User: What surface does this nanobody cover on its target, a DUF5678 domain-containing protein from the Patescibacteria group?

Target: MKPIDLSKILLPYEDKWVALSEDNKKVLGVGDTLEQARKQAEKTKKRFLFIKVPPFDVSYVPSTR

Starting nanobody: QLQLQESGPGLVKPSETLSLTCTVSGGSISSSNTYWGWIRQPPGKGLEWIGHIYNLEYTLYNPSLENRVTISVDTSKNQFSLKLSSVTAADTAVYYCARERYDLSRGLEIDYRGQGTLVTVSS

Reply: It covers a largely hydrophobic face and the loops near both ends of the target. Numbering each chain sequentially, CDR2 pairs with the backbone of target Ile4 and Leu6, while framework Trp49 rests against target Pro54, Phe56 and Tyr60. CDR3 reaches target Trp17, Lys52 and Ser63. All structures and outcomes here are computed rather than measured, with each effect drawn from comparing predicted interfaces.

User: What does E57K do in CDR2?

Reply: It scores about level with the start, which remains the working design. Lysine keeps glutamate's backbone hydrogen bond to target Ile4 and adds packing against that residue, without a clear benefit.

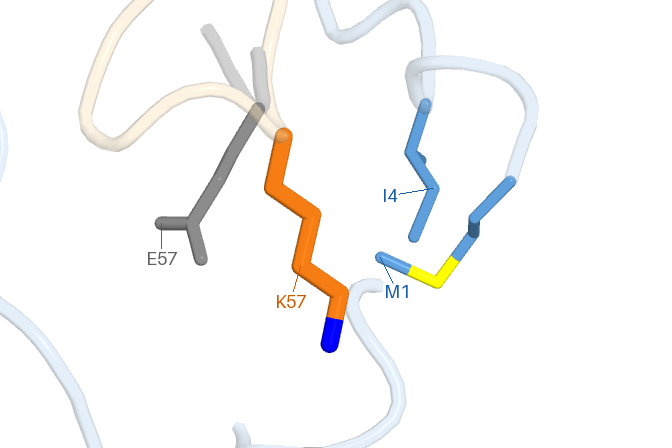
E57K beside target Met1 and Ile4, with the old side chain gray, the new one orange and target residues blue. Here and below, any dashes link polar atoms that lie close in one sampled model; the description keeps to bonds found in a majority of the models.

User: And E109R, in CDR3?

Reply: It makes little difference and is set aside. Binder Glu109 has no stable partner, and arginine only grazes target Val61, although binder Arg113 gains contact with target Pro62.

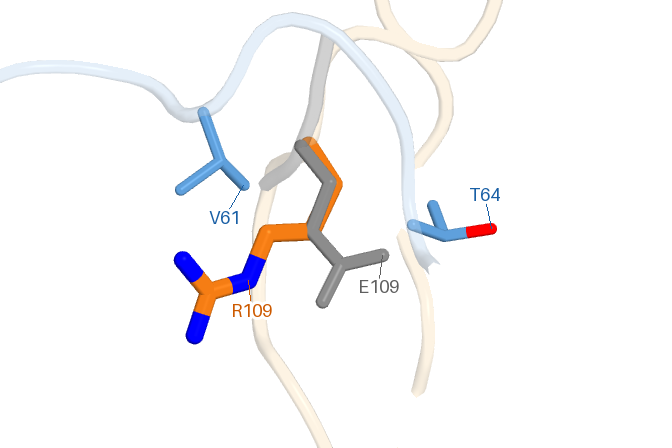
E109R with target Val61 and Thr64.

User: How does Y58K fare in CDR2?

Reply: This variant underperforms in silico. Binder Tyr58 lies against target Ile4, Leu6 and Leu49, a hydrophobic patch that plausibly suits a ring better than a charge. The lysine variant cannot be placed reliably, so its contacts are unknown.

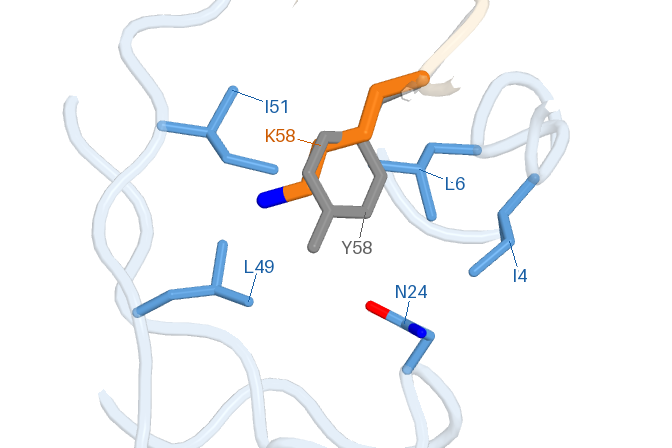
Y58K overlaid on the earlier pose, near target Ile4, Leu6 and Leu49.

User: What about Y102E+L108Q in CDR3?

Reply: The pair roughly ties with the working design and is not kept. Binder Glu102 retains tyrosine's contact with target Trp17 but loses Lys52. Binder Leu108 only brushes target Tyr60, and glutamine adds equally faint contacts with Lys52, Val53 and Pro54. Elsewhere, binder Leu60 meets target Val53, and binder Asn62 hydrogen-bonds to the backbone of target Phe56. Gains and losses may cancel.

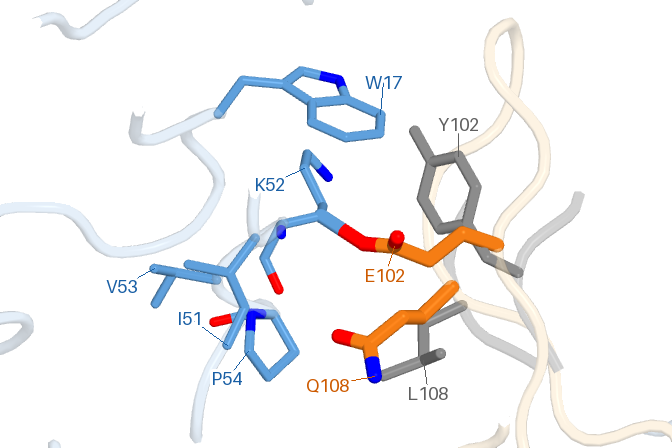
Y102E+L108Q with target Trp17, Lys52, Val53 and Pro54.

User: What happens with Y58Q?

Reply: It scores below the working design, with no dependable pose to inspect. Polar glutamine is presumably a poor substitute for the ring that covers target Ile4, Leu6 and Leu49.

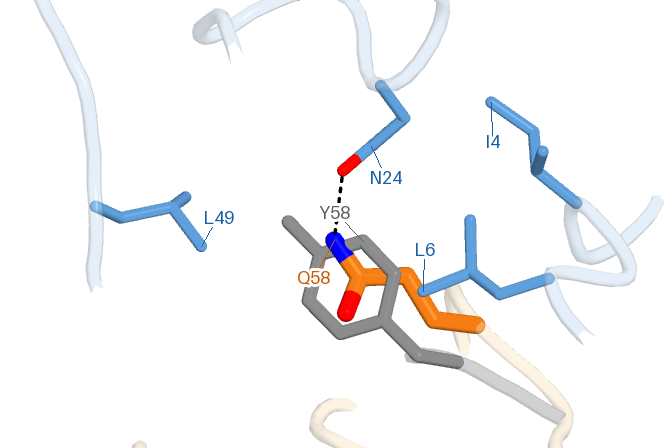
Y58Q with target Ile4, Leu6, Asn24 and Leu49.

User: And E100L, in CDR3?

Reply: The result is essentially unchanged, so glutamate stays. Binder Glu100 only skims target Tyr60, and leucine finds no lasting contact to make use of its hydrophobic side chain.

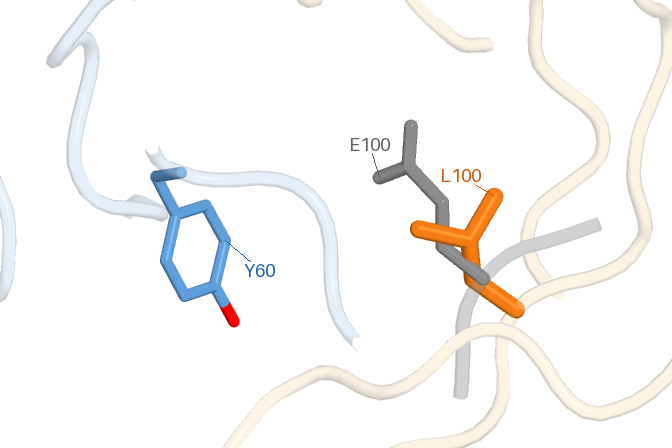
E100L beside target Tyr60.

User: What does L108F do?

Reply: It outperforms the start in silico and becomes the working design. Where leucine hardly reaches target Tyr60, phenylalanine packs against target Lys52 and Pro54. Its broad, flat face probably suits the proline ring and the hydrocarbon stretch of the lysine.

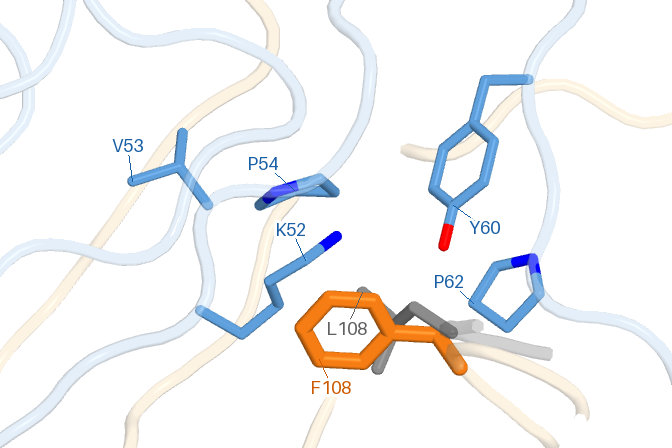
L108F among target Lys52, Pro54 and Tyr60.

User: With Phe108 in place, how does Y58W compare?

Reply: It comes out about even, and tyrosine is retained. In this background, binder Tyr58 contacts target Ile4 and Leu6. Tryptophan instead covers target Leu6 and Leu49 and hydrogen-bonds to Asn24, while binder Thr59 loses target Pro3. Another aromatic ring seems able to do a similar job.

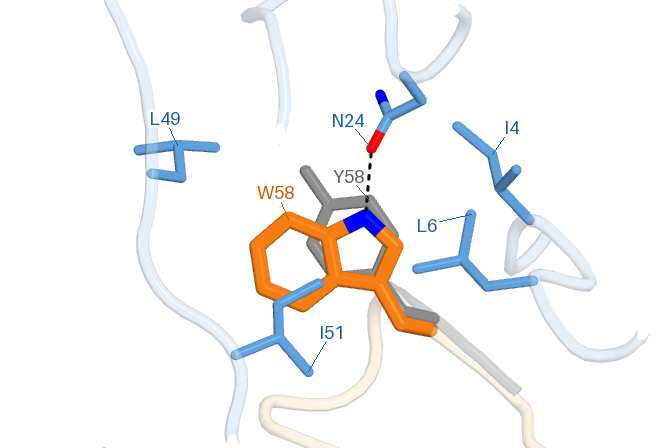
Y58W with target Ile4, Leu6, Asn24 and Leu49.

User: And E57K on this background?

Reply: This time it scores above the working design and is carried forward with L108F. As before, the backbone bond to target Ile4 persists and lysine adds packing there. The contacts do not explain why the same mutation helps only now.

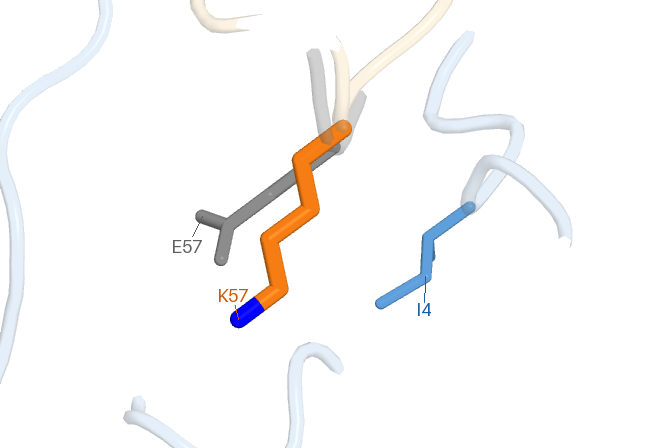
E57K beside target Ile4.

User: What comes of Y102L+S105R in CDR3?

Reply: The variant outperforms in silico, so both mutations join the working design. Binder Leu102 keeps tyrosine's contacts with target Trp17 and Lys52, while neither serine nor arginine at 105 engages the target consistently. Binder Leu104 gains target Trp17, and binder Leu60 trades target Phe56 for Val53. Nonpolar packing around the tryptophan may help, but neither mutation can be credited alone.

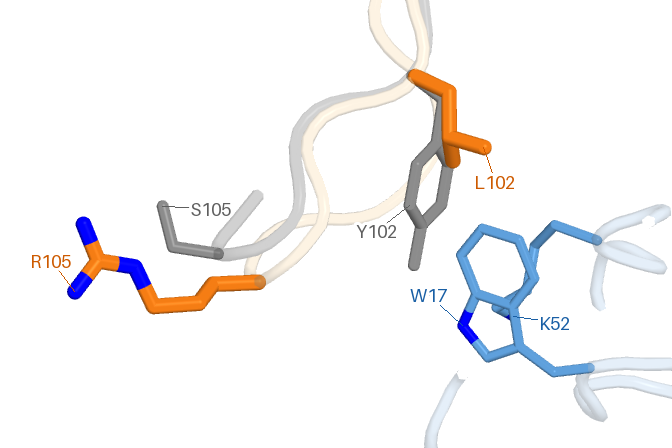
Y102L+S105R with target Trp17 and Lys52.

User: How about Y58I?

Reply: It scores far below the working design. Isoleucine keeps target Leu6 and reaches Ile51, but gives up Ile4 and Leu49, and binder Tyr54 loses target Ile51. Hydrophobicity alone appears insufficient, perhaps because a short, branched side chain cannot span the patch as a ring does.

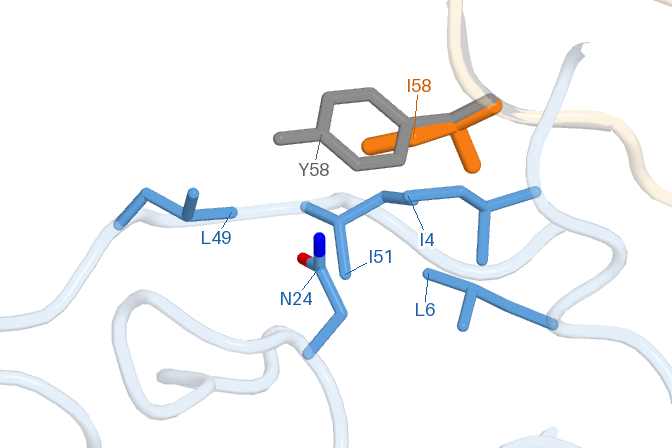
Y58I with target Ile4, Leu6, Leu49 and Ile51.

User: What about T59M+I110N, across CDR2 and CDR3?

Reply: Together they underperform heavily in silico. Binder Met59 keeps the backbone bonds to target Ile4 and Leu6 and adds packing with Pro3 and Asp5. Binder Asn110 keeps the backbone bond to target Ser63 and adds another, but exchanges isoleucine's packing against Val61 and Pro62 for Tyr60. Binder His52 gains target Pro54, and binder Tyr54 loses target Ile51. The lost nonpolar contacts may matter, though either mutation could be responsible.

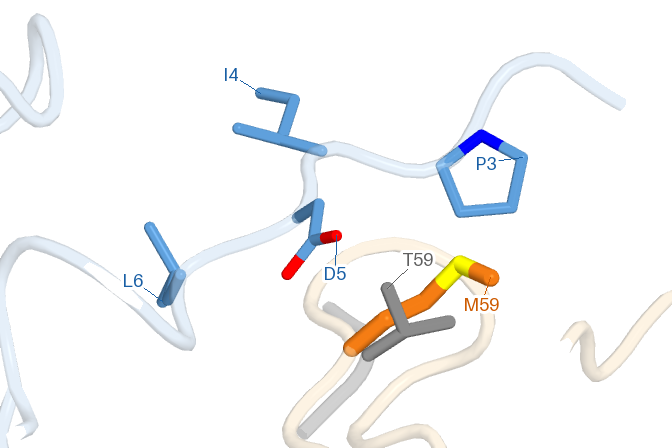
T59M beside target Pro3, Ile4, Asp5 and Leu6.

User: And Y58S?

Reply: It falls far below the working design. Its placement is too uncertain to read contacts from, but small, polar serine is unlikely to replace tyrosine's coverage of target Ile4, Leu6 and Leu49.

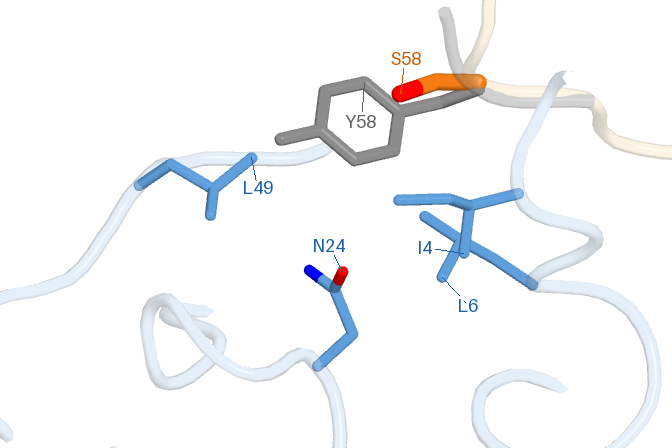
Y58S overlaid on the earlier pose, near target Ile4, Leu6 and Leu49.

User: What does I110E do?

Reply: This mutation underperforms by a wide margin in silico. The packing against target Val61 and Pro62 and the backbone bond to Ser63 all disappear, leaving a glancing touch on Ser63. Binder Tyr54 also loses target Ile51. Isoleucine's nonpolar side chain may help hold this stretch of CDR3 against the target in a way that a carboxylate cannot.

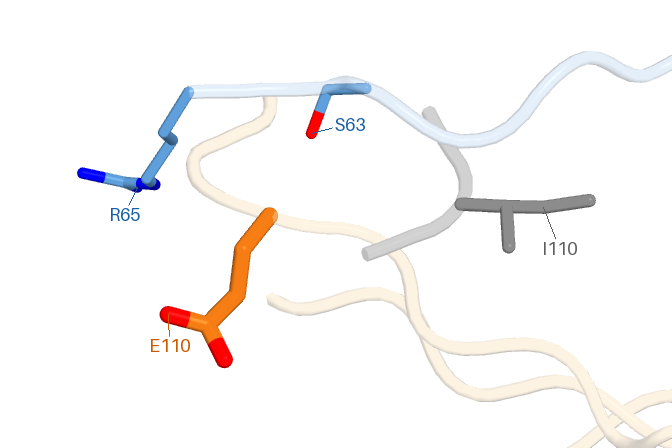
I110E near target Ser63 and Arg65, with the old binder overlaid on the new pose.

User: How does Y61T+I110N fare?

Reply: It scores far below the working design. In CDR2, Thr61 keeps the backbone bond to target Ser7 and adds another hydrogen bond to it, but loses tyrosine's packing against Asp5. Binder Asn110 still bonds to target Ser63 but leaves Val61 and Pro62, and binder Tyr54 parts from target Ile51. Both variants containing I110N drop sharply, which casts suspicion on it without isolating it.

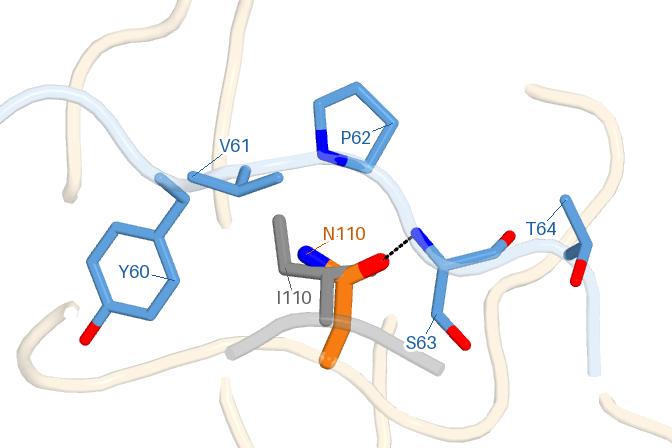
I110N with target Tyr60, Val61, Pro62 and Ser63.

User: What about E100K?

Reply: It underperforms severely in silico. Binder Glu100 has no persistent target contact here, and lysine merely brushes target Pro54 and Tyr60, so the contacts do not explain the drop. Since leucine is tolerated in the starting background, the added positive charge may matter more than the lost negative one.

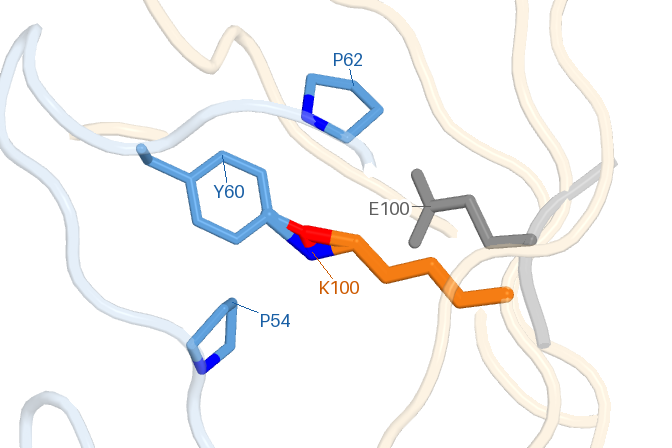
E100K with target Pro54, Tyr60 and Pro62.

User: And T59L?

Reply: It scores below the working design. Leucine preserves the backbone bonds to target Ile4 and Leu6 and adds packing with Pro3 and Asp5. Binder His52, Tyr58 and Tyr112 also gain target Pro54, Ile51 and Arg65, respectively. These gains leave the decline unexplained, though beta-branched threonine may better support the extended backbone used for pairing.

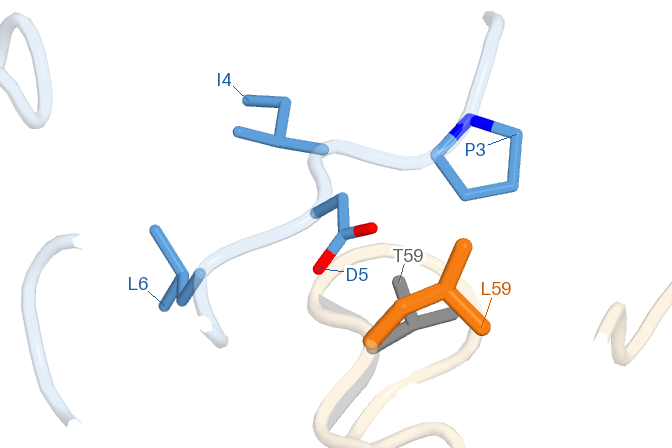
T59L beside target Pro3, Ile4, Asp5 and Leu6.

User: Which design comes out best overall?

Reply: The one carrying E57K+Y102L+S105R+L108F. It scores far above the start, with moderate confidence in its predicted interface.

Final nanobody: QLQLQESGPGLVKPSETLSLTCTVSGGSISSSNTYWGWIRQPPGKGLEWIGHIYNLKYTLYNPSLENRVTISVDTSKNQFSLKLSSVTAADTAVYYCARERLDLRRGFEIDYRGQGTLVTVSS

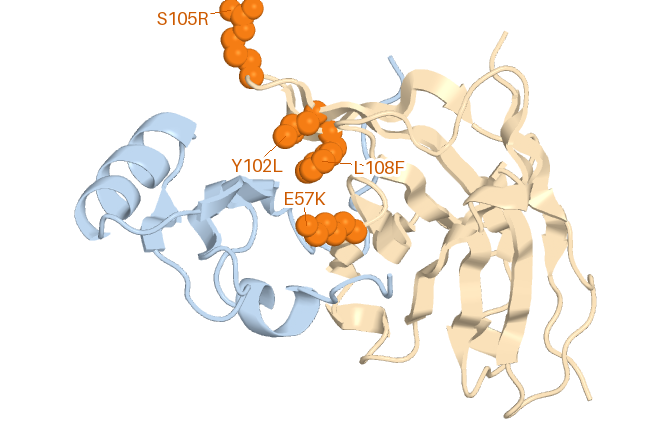
The final complex, with the target pale blue, the binder pale orange and side chains that differ from the start as orange spheres.

User: So what does this target want from a binder?

Reply: The predictions favor backbone pairing near both ends of the target, supported by nonpolar packing. Binder Lys57 and Thr59 pair with target Ile4 and Leu6, and between them an aromatic residue at 58, tyrosine or tryptophan, covers the patch around target Leu6. Binder Ile110 pairs with target Ser63 while resting against Val61 and Pro62.

Across the middle, the predictions favor binder Phe108 against target Lys52 and Pro54. Binder Leu102 and Leu104 meet target Trp17, though the benefit of Leu102 is seen only together with Arg105. Binder Trp49, Leu60 and Pro63 supply further hydrophobic contacts, but no variant tests them.

The predictions argue against nonaromatic residues at binder position 58, leucine at 59, lysine at 100, and glutamate or possibly asparagine at 110. Added contacts alone do not ensure better predicted binding, and a mutation that is neutral in one background can help in another.